Side-chain swaps in a nanobody against a bacterial GNAT acetyltransferase domain protein

Target, an acetyltransferase (GNAT) domain-containing protein: MLFRRNRVEYSDGVIDLIPIHIGVLNRELALGHEQIWKITIHDQKQEIGQISYRDGEGRNVYYFGHIGYHIDPLYRGKHYAYRACRLLAREIRLSGKSSVVITCDPDNEASRKTCIKLGCFFERIADVPEDIYSRFEISHTKCRYIWHVESTDER

Starting nanobody, numbered sequentially along the chain: QVQLVESGGGLVQAGGSLRLSCAASGRTFSDYLMGWFRQAQGKEREFVATIRPGSGTTYYTNSVKGRFTISRDDATNTVYLQMNSLKPEDTAIYYCAAGLLLFLIKPGSKFLYQYWGQGTQVTVSS

Structure prediction before any mutation:
């Protein structure tokens, strides 16, 4: 199917998501296809962060999650991560998922607040297996949040 | 074609300084995490420093903090590593790298980087 494989820009009038990558970034990670957008203030060129969506279903996705994001320190506290996640809901549904996992370190207060604001279900704090945290240099524990992106508003 | 080309390596006395450059071509890397790694003879490649796109936040391995400074010039698509107070244990091949962030992987992980240079030799004599 060719009509849905293109890089798509998104905007909510406050921020823009501008595509910078689509494809497999690292086969050893087994996260599937990764799509990455830079985040800008609407109609500005200054990058304030990035957000990724990966569609894999493998063992590593359990700990890495489907969505990752970074907001530059000067722009934190203004809900830009929340807005960026909401803009991806259509992309997630087009990939055939009704829910996705967002993970973060337990001490990452900002990311946890974003997940709460999205209405995610807090599933658990999971221990990361040694072969994963040693090899990929990630934290030994991860909070797992389930974001249900299906919307009754699409009637 | 995408290339990362390091330069500025050489032989230097302990306590001296050296500045490495990494010229990127074939695409703009202003949206990429840019980093330096090094590999001493018989050792695995190890993280040295990285610099984020946007804010330019930097990360360093502990053994180089306070001595090395990474910087970037996105207008010229170039990354630098200023190395001061050099020690014999800094002797290695230094590699420039560029990658997109995976956001749950530490900035020093080699798995963040999709493009690599061929390296430049730095030798620090005692």

All structures and binding effects here are computed predictions, not experimental measurements.

1. Is predicted binding gained or reduced with L102→D + F111→Y? Reduced, so the starting design stands. In CDR3, L102 lies against the target's L25 and L29, whereas aspartate leaves those leucines and only grazes Q50. Y111 keeps the phenylalanine's contacts with the target's R135 and F136 but loses E28. The lost packing may explain the drop, though neither swap is tested alone.

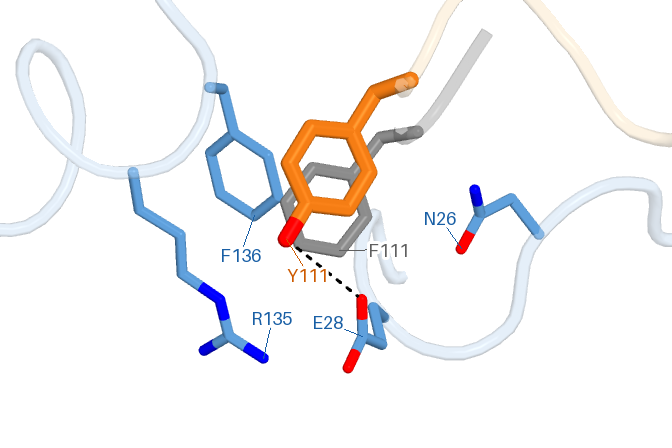
F111→Y beside the target's N26, E28, R135 and F136, with the old side chain gray, the new one orange and target residues blue. In every panel, a dashed line is a polar contact in that particular model; the text follows the consensus of the predictions, so the two can differ.

2. Does the P53→Y + S55→F + L100→F variant retain, exceed or fall short of the starting design's predicted binding? It falls short and is set aside. In CDR2, Y53 settles against the target's E47 and Q50, while F55 reaches L74 and Y75 but loses a backbone hydrogen bond to D72. In CDR3, F100 adds the target's I20. Farther along that loop, however, contacts with the target's E137 and I138 disappear, suggesting that the larger rings shift the fit.

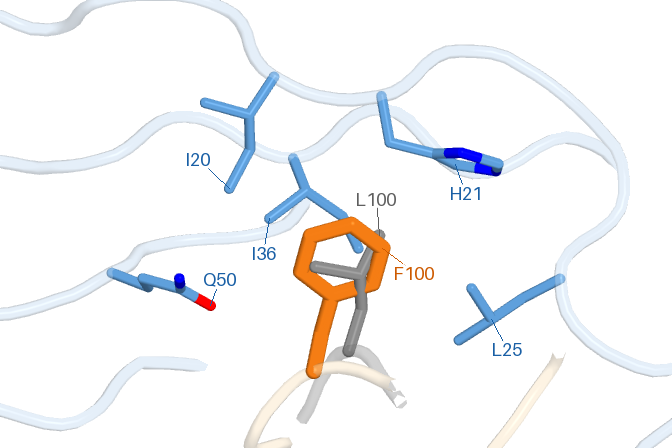
L100→F among the target's I20, H21, L25 and I36.

3. Can F103→G + L104→N + F111→Y out-bind the starting design in the model? Yes, and all three CDR3 swaps carry forward. Glycine gives up F103's broad packing on the target's strands around Q50 and H70. Where L104 merely rested on the target's T103, asparagine hydrogen-bonds to T103, K142 and the backbones of F64 and T103. Y111 adds the target's L29 and a backbone hydrogen bond to N26. Glycine's flexibility may help the amide reach its polar partners, but the credit belongs to the set.

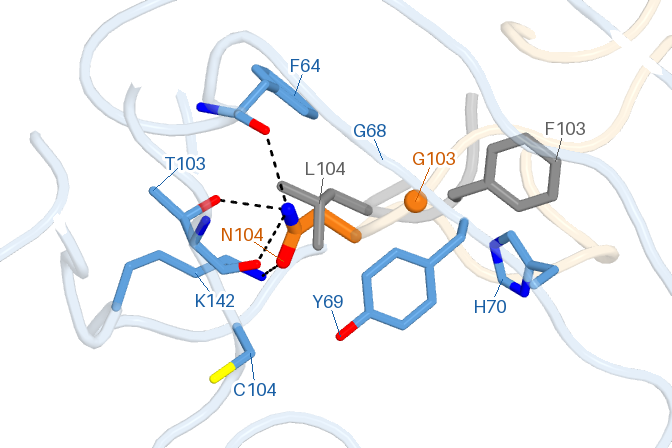
L104→N and F103→G near the target's F64, G68, Y69, H70, T103 and K142.

4. Does D31→S raise or lower predicted binding? It lowers it, and aspartate stays. This CDR1 residue forms a salt bridge with the target's K38 while sitting near the like-charged E47. Serine hydrogen-bonds to E47 and keeps the contacts with I20 and Q50, but loses the bridge. Pairing with the lysine appears to be worth more than relieving the repulsion.

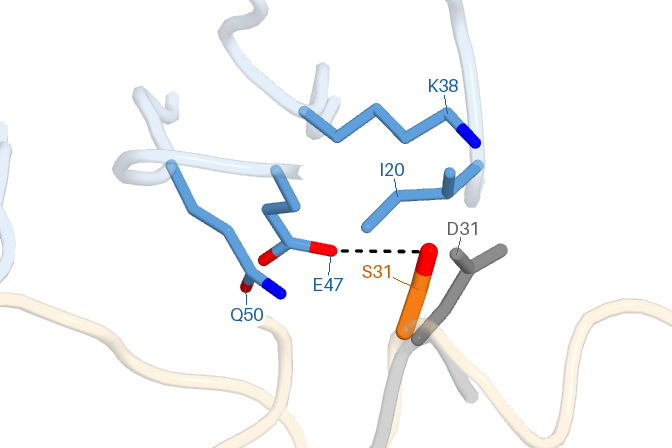
D31→S with the target's I20, K38, E47 and Q50.

5. Does L102→D + I105→L retain, exceed or fall short of the predicted binding of the best design so far? It exceeds it, and both swaps are kept. D102 trades packing on the target's L25 for a salt bridge with R54, despite the nearby E34. L105 covers the target's L29 and F64 as isoleucine did, minus a backbone hydrogen bond to H70. The aspartate found no such partner in step 1, so its value probably depends on the surrounding CDR3 residues.

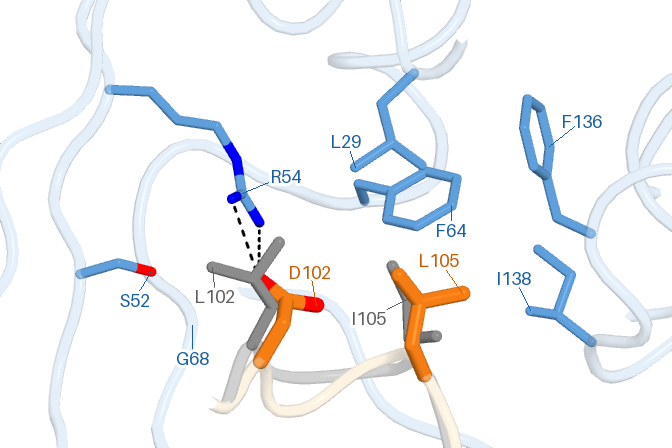
L102→D and I105→L near the target's L29, S52, R54 and F64.

6. Can Q114→I out-bind the best design so far in the model? No, it roughly ties, and glutamine stays. Both side chains rest on the target's loop residue L25, so a more hydrophobic residue at this end of CDR3 seems to add little.

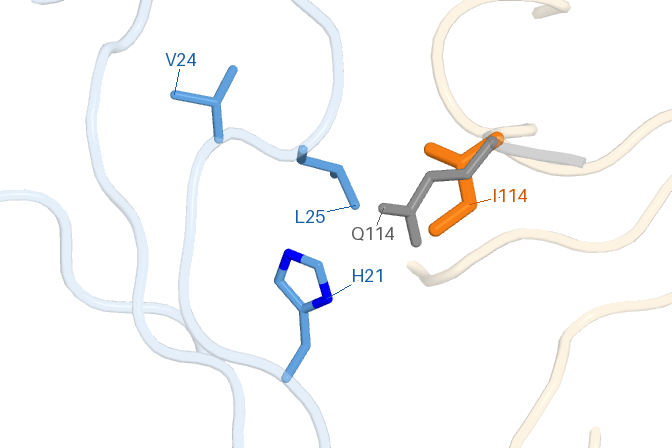
Q114→I beside the target's H21, V24 and L25.

7. Is predicted binding gained or reduced with T57→V + D102→P? Reduced, and neither is kept. In CDR2, V57 meets the target's P73. P102 packs on the target's L25 and makes backbone hydrogen bonds to S52 and R54, but has no charge to pair with R54. Losing that salt bridge is a plausible cost, as is the binder's L100 slipping off L25.

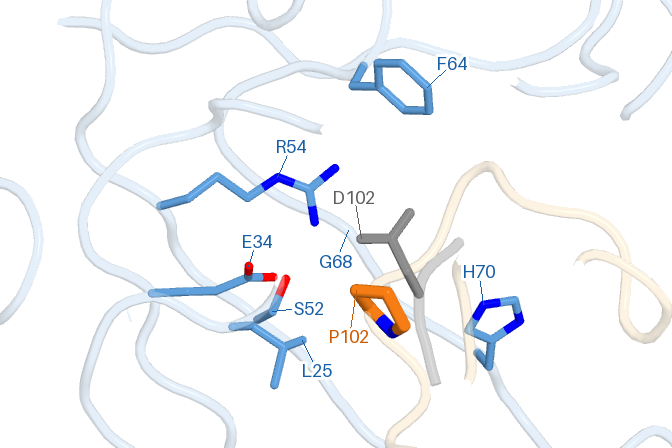
D102→P with the target's L25, E34, S52 and R54.

8. Does S30→A + P53→I + Y113→E retain, exceed or fall short of the predicted binding of the best design so far? It falls far short and is dropped. Beforehand, P53 rests on the target's E47, while S30 in CDR1 and Y113 in CDR3 only brush E47 and N26, respectively. The variant cannot be placed reliably on the target, so there are no new contacts to explain the loss.

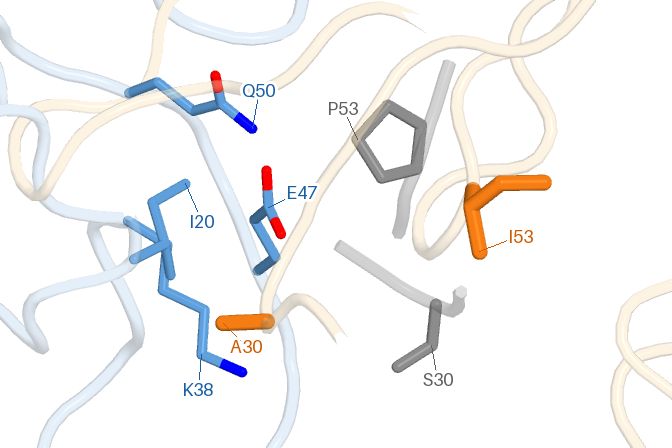
S30→A and P53→I, laid onto the earlier design's pose, near the target's I20, K38, E47 and Q50.

9. Can S30→D out-bind the best design so far in the model? No, the two are about level, and serine stays. It scarcely reaches the target's E47, and aspartate makes no lasting contact, as might be expected at the rim of an interface.

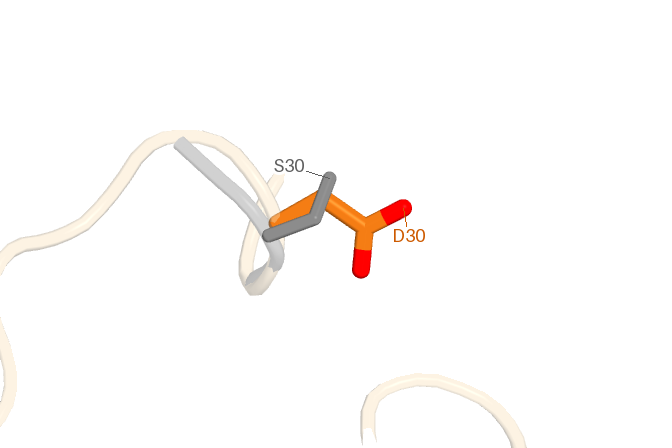
S30→D, with no target residue close enough to be drawn.

10. Does G103→V + Y111→F raise or lower predicted binding? It lowers it, and both are discarded. Valine, like glycine, only skims the target's G68 and Y69, and F111 preserves the tyrosine's contacts. Over in CDR2, R52 loses its salt bridge with the target's D72. Valine may restrict the loop's shape, or the hydroxyl may matter, but the local contacts do not settle it.

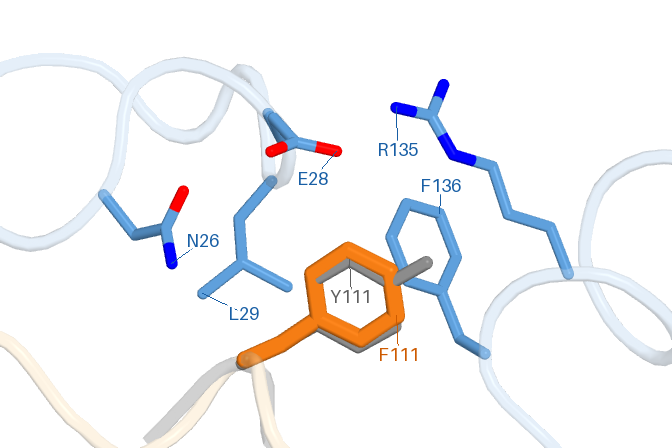
Y111→F against the target's N26, E28, L29, R135 and F136.

11. Does S55→K + D102→Y + N104→T retain, exceed or fall short of the predicted binding of the best design so far? It falls far short, and none is kept. K55 exchanges serine's hydrogen bond to the target's D72 for packing on Q46, L74 and Y75. Y102 spreads over the target's L25, L29, L31 and E34 but forfeits the bridge to R54. T104 still touches the target's F64, without asparagine's hydrogen bonds. Extra packing seems a poor substitute for these matched polar pairs.

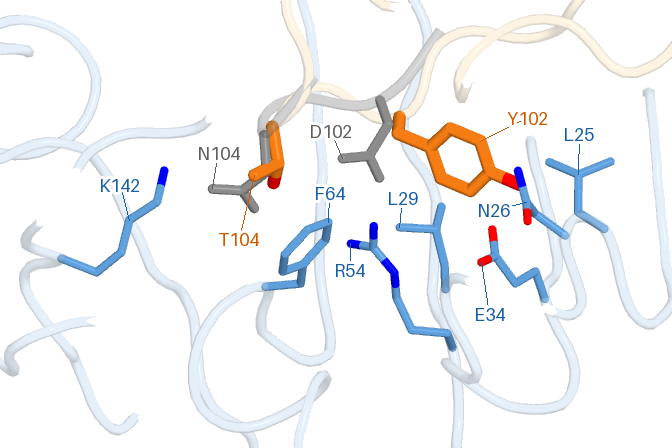
D102→Y and N104→T among the target's L25, L29, E34, R54, F64 and K142.

12. Can L101→I + L105→F out-bind the best design so far in the model? No, it falls short, and both CDR3 leucines stay. I101 keeps the contacts with the target's Q50 and H70, and F105 adds I138 to L29 and F64. The binder's Y111, however, loses its hold on the target's N26 and L29, perhaps because the new ring crowds a shared surface.

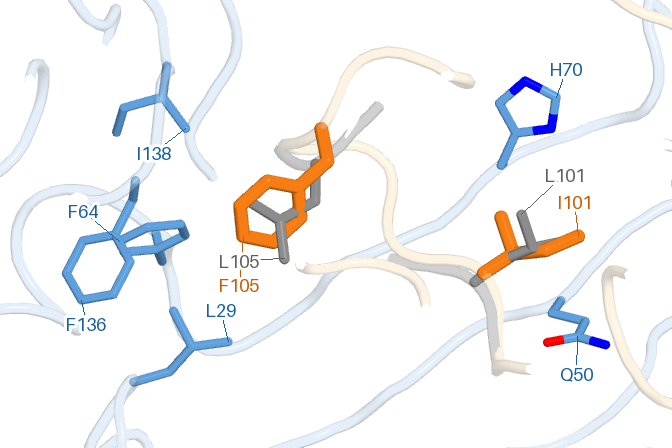
L105→F and L101→I with the target's L29, Q50, F64, H70 and I138.

13. Is predicted binding gained or reduced with P53→Y + T57→A + L100→F? Greatly reduced, so nothing carries forward. Y53 hardly meets the target's E47, where proline packed, and A57 has no stable contact. F100 again adds the target's I20, but its neighbor L101 comes away from Q50, and the binder's R52 stops packing on D72. Bulk may again be disturbing the fit, though Y53 and F100 appear together both here and in step 2 and cannot be judged separately.

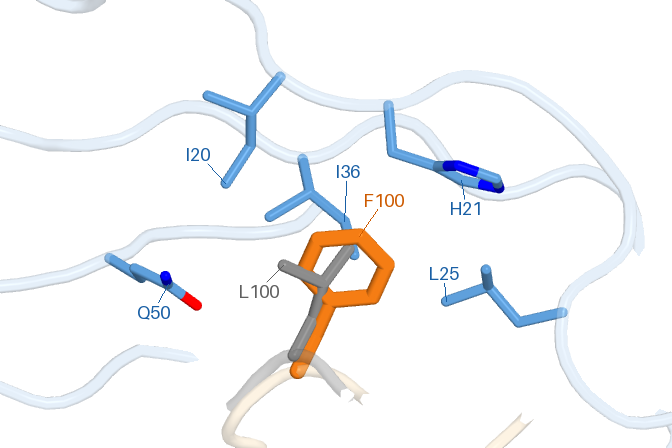
L100→F beside the target's I20, H21, L25, I36 and Q50.

14. Does Q114→M retain, exceed or fall short of the predicted binding of the best design so far? It roughly retains it, and glutamine stays. Methionine reaches the target's H21 as well as L25, to no clear benefit. Together with step 6, this suggests a tolerant position.

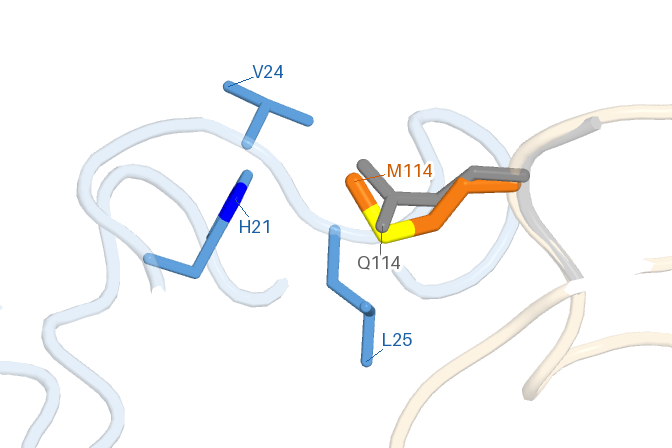
Q114→M near the target's H21, V24 and L25.

15. Can R52→L out-bind the best design so far in the model? Yes, it can, and leucine is kept. This CDR2 arginine hydrogen-bonds to the target's H70 and forms a salt bridge with D72, while leucine only packs on D72. The contacts alone do not explain the gain. Possibly the arginine's bonds fail to repay the cost of ordering a long, charged side chain and stripping away its water.

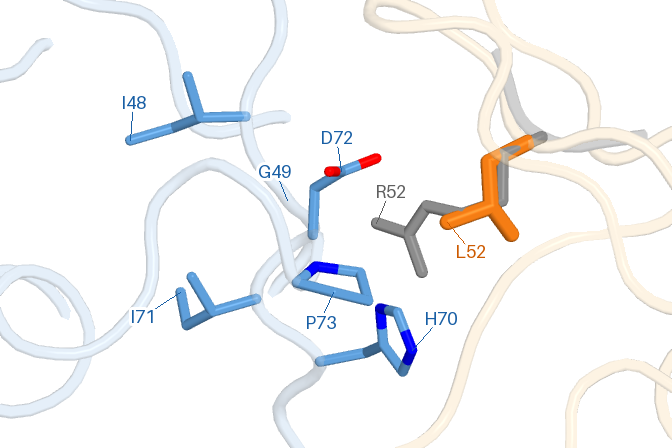
R52→L beside the target's H70, I71, D72 and P73.

16. Does P53→R raise or lower predicted binding? It lowers it, and proline stays. Arginine gains a salt bridge with the target's E47 and a hydrogen bond to Q50. Meanwhile, the binder's D31 loses its backbone hydrogen bond to Q50, and L101 no longer packs there. The new bonds appear to come at the neighbors' expense, and proline's rigidity may also be missed.

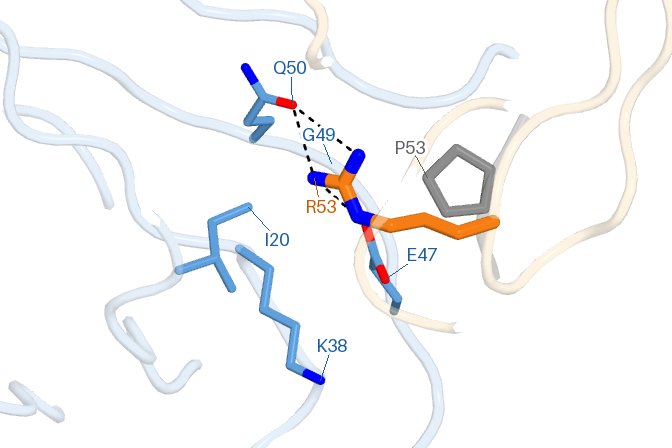
P53→R with the target's K38, E47, G49 and Q50.

17. Does S55→N + L100→Q + L101→M retain, exceed or fall short of the predicted binding of the best design so far? It falls far short and is dropped. N55 touches the target's L74 instead of hydrogen-bonding to D72. The polar Q100 keeps the target's I36 but loses H21 and L25, and M101 keeps H70 but loses Q50. Each swap gives up a contact, so the damage may well be shared.

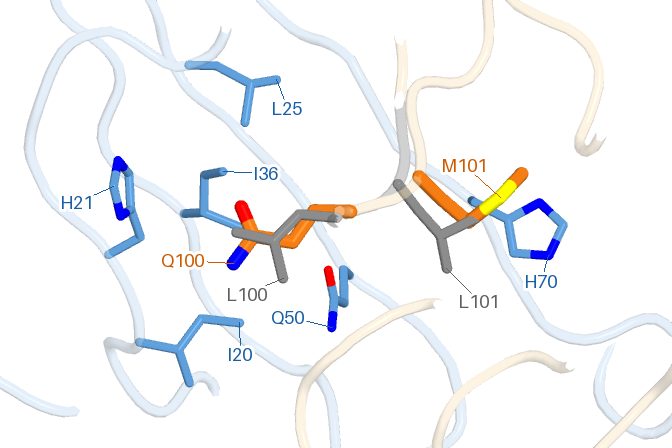
L100→Q and L101→M among the target's H21, L25, I36, Q50 and H70.

The best design overall comes from step 15 and carries R52→L + L102→D + F103→G + L104→N + I105→L + F111→Y. It is predicted to bind far better than the start, with a confidently modelled interface.

Its sequence: QVQLVESGGGLVQAGGSLRLSCAASGRTFSDYLMGWFRQAQGKEREFVATILPGSGTTYYTNSVKGRFTISRDDATNTVYLQMNSLKPEDTAIYYCAAGLLDGNLKPGSKYLYQYWGQGTQVTVSS

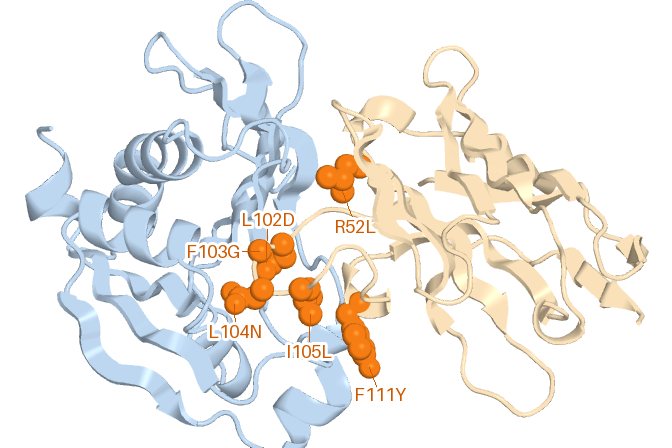
The whole final complex, with the target pale blue, the binder pale orange and the side chains that differ from the start as orange spheres.

The predictions favor a binder whose CDR3 combines moderate hydrophobic bulk with well-placed polar groups. Leucine suits position 100 against the target's H21, L25 and I36, position 101 against Q50 and H70, and position 105 against L29 and F64. Tyrosine at 111 covers the target's E28, L29, R135 and F136. Between them, the favored run is aspartate at 102 for the target's R54, glycine at 103 beside Y69, and asparagine at 104 for T103, K142 and the F64 backbone. These CDR3 preferences all rest on combined swaps.

Single swaps give firmer support for aspartate at 31, paired with the target's K38, for leucine over arginine at 52, and for proline over arginine at 53. Serine at 55 supplies a hydrogen bond to the target's D72, while positions 30 and 114 tolerate the changes tried. The predictions argue against trading the polar contacts at 31, 55, 102 and 104 away, and against combinations that put larger side chains at 53, 100 or 105. An added contact, even a salt bridge, can be a poor bargain when neighboring residues lose theirs.